The target is an SRPBCC family protein.

Target sequence: MSDIIISDKQLSSSAYSAIINLPIEQVDIAEWLFNLPEAEYQRCCPPDHISAGSTTTDDGTRMSINVEMIGKTLMVQHYVAEVATSSLCRMVSTSDAFTPNGRTRVQVIWTLSVKKIDENTCEYTNSVVAHPTQEFLDFIAEHGTPFEEAAEARQRDGGNHNGRETPLFAASIERRARARQQAKAA

Starting minibinder: MAKPNEKLLELYREVLRELFDVDDEEDVDEIAEILARSISPAFLLSVFRQAGSDELYEKAGNAIAEVMNS

Predicted complex (target, then binder):
Amino acid sequence: MSDIIISDKQLSSSAYSAIINLPIEQVDIAEWLFNLPEAEYQRCCPPDHISAGSTTTDDGTRMSINVEMIGKTLMVQHYVAEVATSSLCRMVSTSDAFTPNGRTRVQVIWTLSVKKIDENTCEYTNSVVAHPTQEFLDFIAEHGTPFEEAAEARQRDGGNHNGRETPLFAASIERRARARQQAKAA
Amino acid sequence: MAKPNEKLLELYREVLRELFDVDDEEDVDEIAEILARSISPAFLLSVFRQAGSDELYEKAGNAIAEVMNS
């Protein structure tokens, strides 16, 4: 019940893209994400990316778990996959945010997609949208932070993080797709 | 086998000290090394969240955040 999402307010919205130099048929976003080794995740945005793994919800829906720094906030995220295909993953988390002022929670919607550019290249897009929970609104009110100030800080820190991670994610997707192709050829 | 990085080892040391009350530093170091090779912080935190121990989860998250901001 404490997970009331206030969807008509937006904390942040960022989207960054990068080129993958492979035919789109060789790219599998869901396969990449749900089999991403923790060490590879850590290399995809040092020092922000701390830990990652995957599991399922009790009813069998796939879940990507990560722990990362966004600015000074440690985010613990449980991304439940609403869509998980080779070209699109849309995942939703009510994430715990451990801030210098204490813990709160925000909704984060993480969308990974790829679209074809030509026969040998595709465009990967990393999109992150955050919405406050009622708990978050109470939290910032308790600490005297206006919503616009909190949203500006989240947009700045989240955008900085997402901008840095996006090309590294794309490179990881490409490397692992190439490795899969090489293993088939051997 | 790959050596865990120092931040990960420190995360597990804090978990052992704060959550499991391991008070022998030699044991803390030894067990943290084992945990860092075997258990991810992401999964450890998820277990605390699901187990319903808000106090333990809060302490673990705060400890990890403090290490990362130091």
């Amino acid at each position: 019940m404490s997970d009331i999402i206030i969807s008509d307010k937006q904390l942040s919205s960022s989207a960054y893209s990068a080129i993958i130099n492979l035919p789109i048929e060789q790219v599998d976003i869901a396969e990449w994400l749900f089999n991403l080794p923790e060490a590879e995740y850590q290399r995809c945005c040092p020092p922000d990316h701390i830990s990652a793994g995957s599991t399922t919800t009790d009813d069998g829906t796939r879940m990507s778990i990560n722990v990362e720094m966004i600015g000074k906030t440690l985010m613990v995220q449980h991304y439940v996959a609403e869509v998980a295909t080779s070209s699109l993953c849309r995942m939703v988390s009510t994430s715990d945010a451990f801030t210098p002022n204490g813990r709160t929670r925000v909704q984060v919607i993480w969308t990974l997609s790829v679209k074809k550019i030509d026969e040998n290249t595709c465009e990967y897009t990393n999109s992150v949208v955050a919405h406050p929970t009622q708990e978050f609104l109470d939290f910032i009110a308790e600490h005297g932070t206006p919503f616009e100030e909190a949203a500006e800080a989240r947009q700045r820190d989240g955008g900085n993080h997402n901008g840095r991670e996006t090309p590294l994610f794309a490179a990881s997707i490409e490397r692992r797709a190439r490795a899969r192709q090489q293993a088939k050829a051997a | 086998m790959a050596k865990p990085n120092e931040k990960l080892l420190e995360l597990y040391r804090e978990v052992l000290r704060e959550l499991f009350d391991v008070d022998d530093e030699e044991d803390v170091d030894e067990i943290a090394e084992i945990l860092a090779r075997s258990i991810s912080p992401a999964f450890l935190l998820s277990v605390f969240r699901q187990a319903g121990s808000d106090e333990l989860y809060e302490k673990a998250g705060n400890a990890i955040a403090e290490v990362m901001n130091s």

All structures here are modeled, so every effect on binding is a prediction rather than a measurement.

After the binder mutations I39G and A65L, how well does it bind? Probably better than before. In helix 4, A65 meets only the target's L74, whereas leucine also reaches M69, T73, F98, T99 and P100, plausibly covering a largely nonpolar patch. Loop position 39 makes no steady contact either way. The pose shifts too, so neither mutation can take sole credit. This variant becomes the parent sequence, the best so far, on which the next step builds.

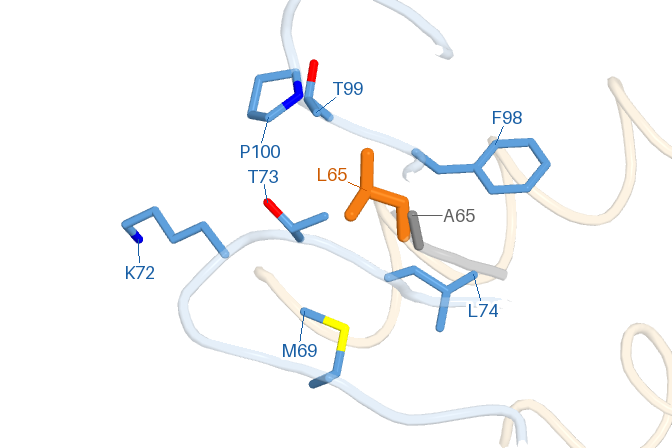
A65L beside target M69, L74, F98 and P100, with the old side chain gray, the new one orange and target residues blue. Here and below, any dashes link polar atoms that lie close in one sampled model; the description keeps to bonds found in a majority of the models.

Does the S40V and L45F variant retain less affinity than the parent sequence? No, it is predicted to hold far more. In helix 3, L45 lies against the target's I50, S51 and V67; phenylalanine instead rests on V67 and V76, nonpolar partners suited to a ring. Loop residue V40 only grazes target S51. The binder's A42 regains a backbone hydrogen bond to that serine, while its R49 loses a salt bridge to target E38. Both mutations are carried forward, their shares unresolved.

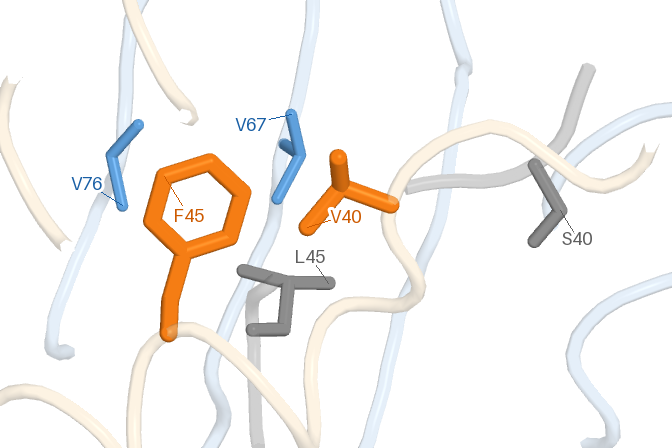
L45F and S40V with target V67 and V76, the old binder overlaid on the new pose.

Rank D21G with D23E against the parent sequence: which binds more strongly? Neither; they look about equivalent in the models. These loop positions have no steady target contact before or after, which probably explains the indifference. The parent sequence stays.

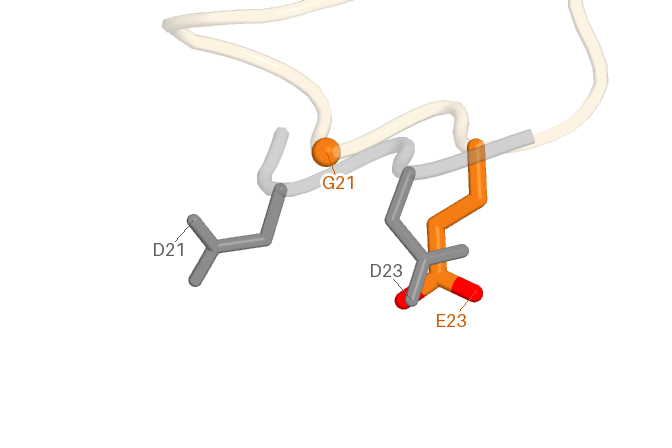
D21G and D23E, with no target residue near enough to draw.

Is it true that A42L would leave binding unaffected? No, predicted binding drops sharply. In helix 3, A42 nestles against the target's S51, A52 and I65. Leucine keeps the latter two but loses S51, backbone hydrogen bond included. The site seems to favor a small side chain, and alanine stays.

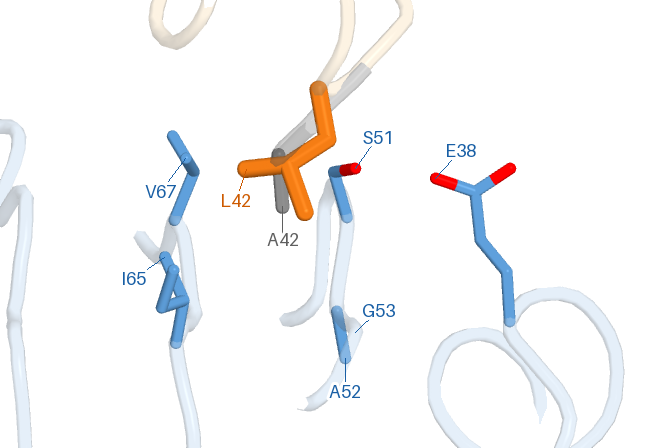
A42L beside target S51, A52 and I65.

After L19Y and N62D, how well does the binder bind? Probably far less well than before, and both are dropped. L19 in helix 1 has no steady target contact, and N62 in helix 4 just brushes target F98. The variant yields no reliable pose, so its contacts cannot show which mutation is responsible.

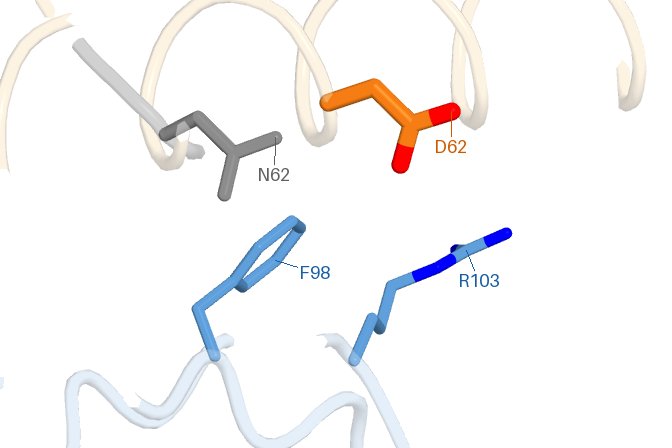
N62D near target F98 and R103, the variant overlaid on the earlier pose.

Does the D54E and N62D variant retain less affinity than the parent sequence? Yes, far less is expected, and it is set aside. D54 in helix 4 forms a salt bridge with target R103. Glutamate preserves the charge with a longer reach, but no trustworthy pose emerges. Suspicion falls on N62D, shared with the previous step, though D54E is not cleared.

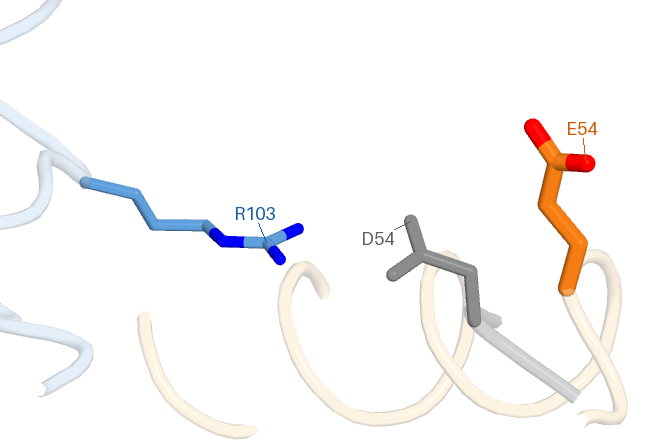
D54E beside target R103.

Rank Y57W against the parent sequence: which binds more strongly? The parent sequence, by a wide predicted margin. Y57 in helix 4 contacts the target's H78, D96 and F98 and hydrogen bonds to D96. Tryptophan is bulkier and lacks the hydroxyl, either of which might explain why the variant finds no convincing pose. Tyrosine remains.

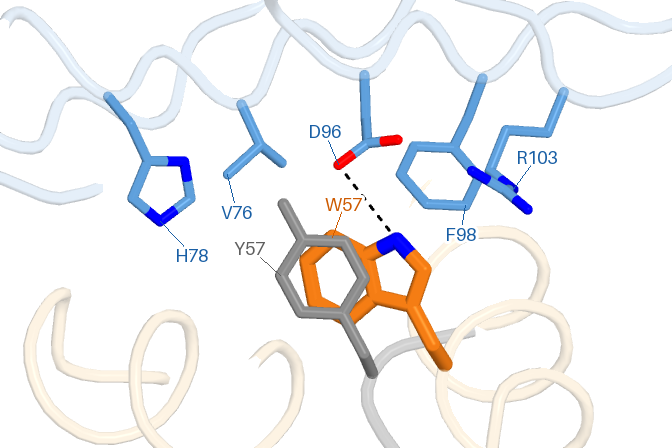
Y57W among target H78, D96, F98 and R103.

Is it true that M68E would leave binding unaffected? No, binding is predicted to rise. Both side chains at this helix 4 position lie against the target's I50 and M69, so the contacts do not explain the gain. Glutamate may touch them with its nonpolar stem while its charge faces water. M68E joins the parent sequence.

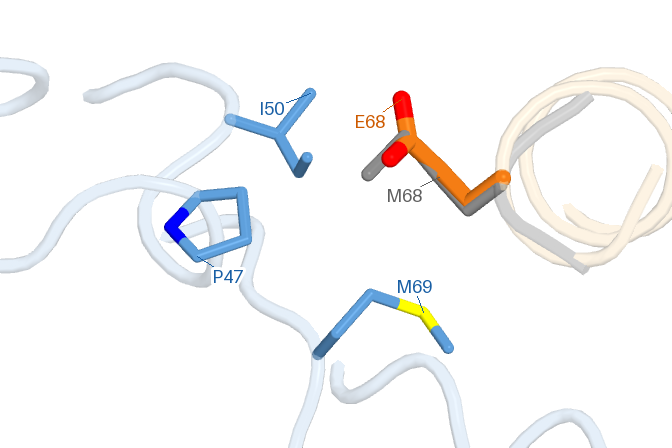
M68E beside target P47, I50 and M69.

After P41E and N62D, how well does the binder bind? Probably much less well than before. Loop residue P41 lightly touches the target's E38 and S51, whereas glutamate skims I50; position 62 still grazes target F98. The binder's A42 loses its hydrogen bond and its packing against target S51 and A52. Rigid proline may help position its neighbor, but N62D clouds that reading. Neither is kept.

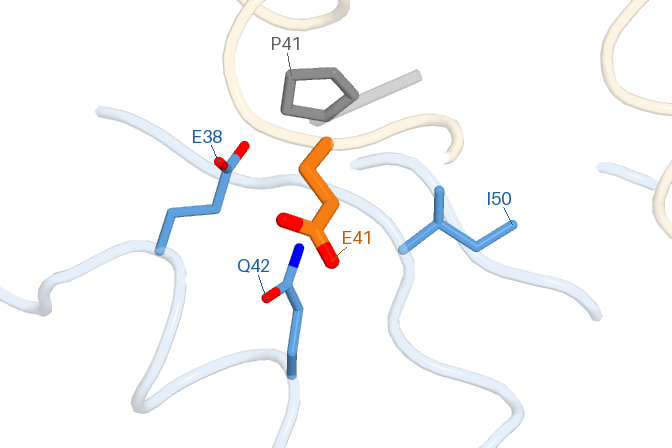
P41E with target E38, Q42 and I50, the old binder overlaid on the new pose.

Does the G61F variant retain less affinity than the parent sequence? Yes, the prediction is far less. G61 in helix 4 makes slight contact with the target's L74 and F98. Phenylalanine would suit them chemically, yet no reliable pose results, suggesting that the helix sits too close to admit a ring. Glycine stays.

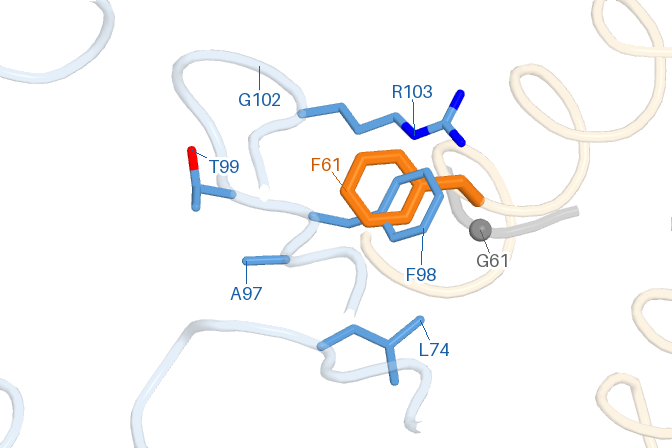
G61F near target L74 and F98, the variant overlaid on the earlier pose.

Rank E18K with P41E against the parent sequence: which binds more strongly? The parent sequence appears far stronger and is retained. Position 18 in helix 1 makes no steady contact with either charge, while E41 skims the target's E38, Q42 and I50. The pose shifts, giving the binder's F45 and F48 new contacts, but its A42 again loses hold of target S51 and A52. That recurrence suggests a role for P41E.

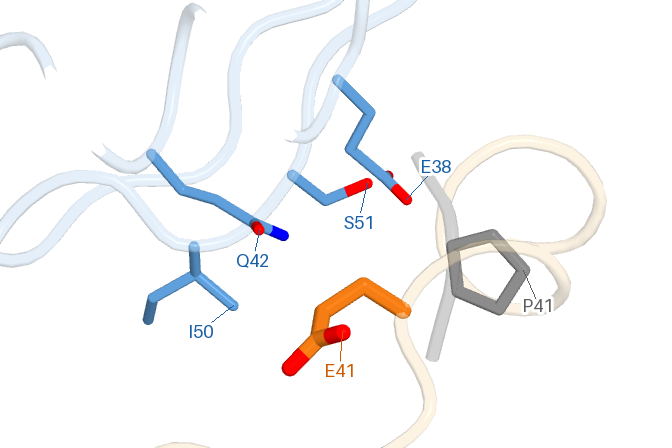
P41E near target E38, Q42, I50 and S51.

Is it true that A42Y would leave binding unaffected? No, modeled binding falls steeply, and the mutation is discarded. Tyrosine keeps alanine's contacts, including the hydrogen bond to target S51, and adds target G53. Lost contacts therefore cannot explain the fall; as with leucine, crowding is a reasonable guess.

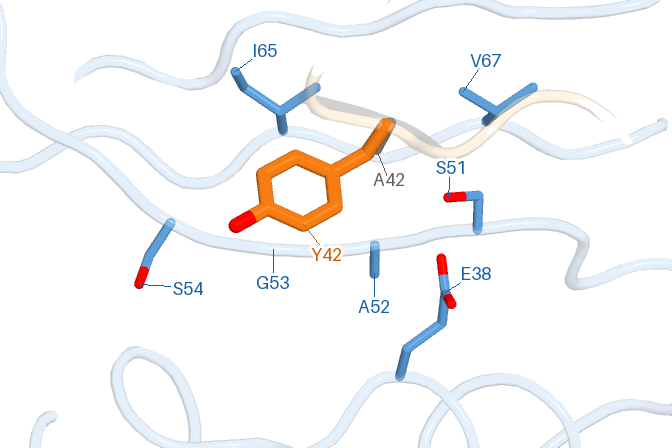
A42Y beside target S51, A52, G53 and I65.

After P41E and V67I, how well does the binder bind? Probably far less well than before. The binder's position 67, in helix 4, has no steady contact either way. E41 now hydrogen bonds to target Q42, and the binder's F45 and F48 gain packing, but its A42 once more lets go of target S51 and A52. The gains apparently cannot compensate, and the parent sequence stands.

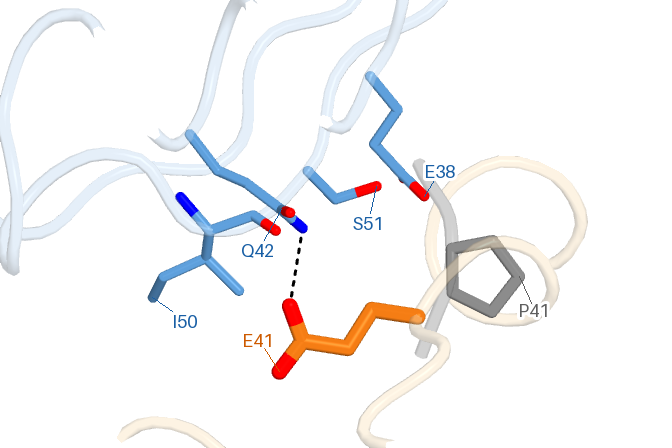
P41E with target E38, Q42, I50 and S51.

Does the I64Q and L65F variant retain less affinity than the parent sequence? No, it is predicted to retain about the same. In helix 4, glutamine preserves I64's contact with target L74. Phenylalanine keeps L65's contacts with target F98 and T99, trading M69 for L74 and P100. This patch seems accommodating, although opposing effects could cancel. Neither mutation is adopted.

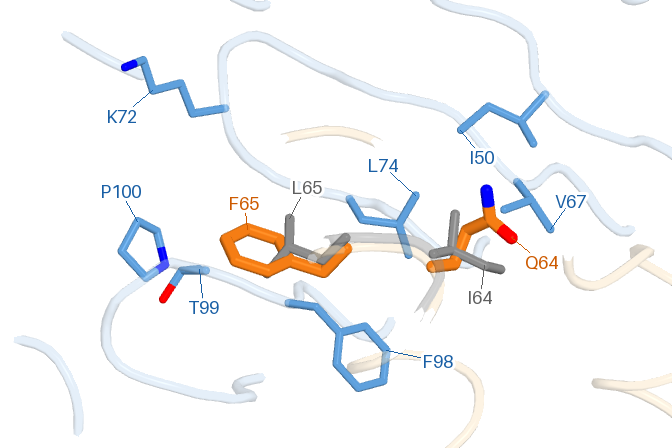
L65F and I64Q near target L74, F98, T99 and P100.

Rank P41E alone against the parent sequence: which binds more strongly? The parent sequence, according to the prediction. Glutamate gives up proline's light contacts with target E38 and S51 and makes no steady ones itself. Lost loop rigidity or repulsion from that acidic residue could be the cause. The drop is milder than in the paired variants, so their second mutations may contribute. Proline stays.

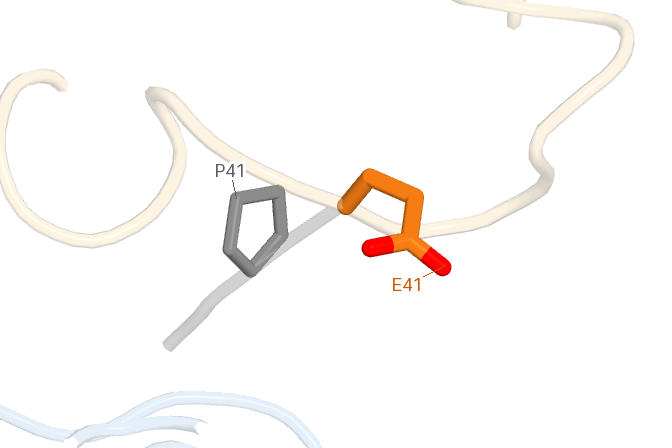
P41E with the old binder overlaid on the new pose and no target residue near enough to draw.

Is it true that V40A with A42V would leave binding unaffected? No, a large drop is predicted, and neither is kept. Position 40 still grazes target S51, V42 preserves alanine's contacts, and the binder's P41 gains packing on that serine, so contacts offer no explanation. Crowding at 42 would fit the leucine and tyrosine results, but V40A may share the blame.

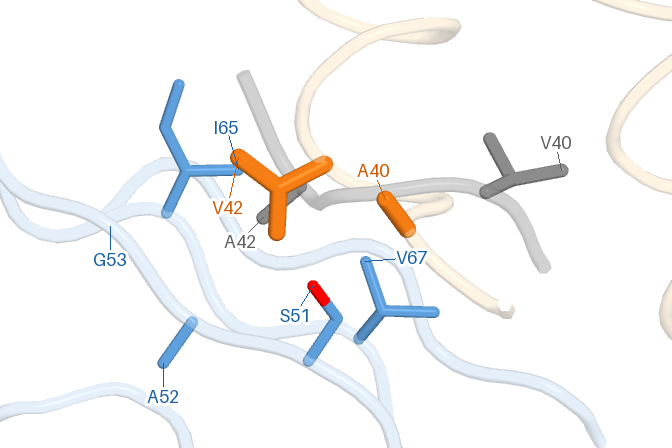
A42V and V40A near target S51, A52 and I65.

The best design overall carries I39G, S40V, L45F, A65L and M68E. It is predicted to bind far better than the start, with a confidently modeled interface.

Its sequence is: MAKPNEKLLELYREVLRELFDVDDEEDVDEIAEILARSGVPAFLFSVFRQAGSDELYEKAGNAILEVENS

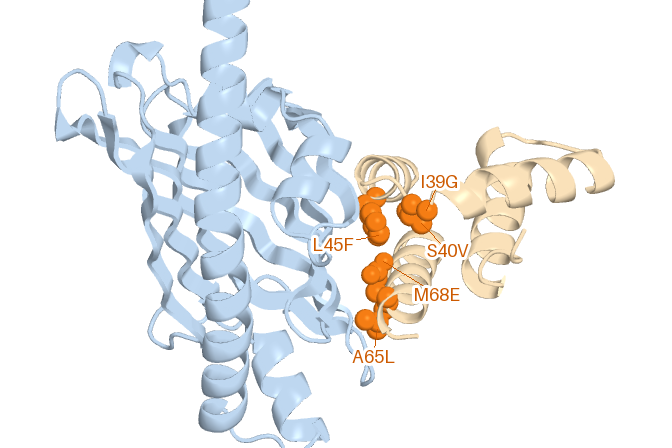
The final complex, target pale blue and binder pale orange, with side chains that differ from the start as orange spheres.

Against this target, the predictions favor a binder whose helices 3 and 4 cover the exposed strands. They favor proline at 41, then a small alanine at 42 whose backbone bonds to target S51, and phenylalanine at 45 over target V67 and V76. The binder's R49 and Y57 hydrogen bond to target H78, with Y57 also engaging D96, while acidic D54 and E58 pair with target R103. Farther along, the models favor glycine at 61, isoleucine or perhaps glutamine at 64 against target L74, a large nonpolar residue at 65 over target F98 and T99, and glutamate over methionine at 68.

They disfavor added bulk at 42 or 61, tryptophan at 57 and glutamate at 41. Aspartate at 62 is also suspect: every variant carrying it fares far worse in the models, though it is never tried alone.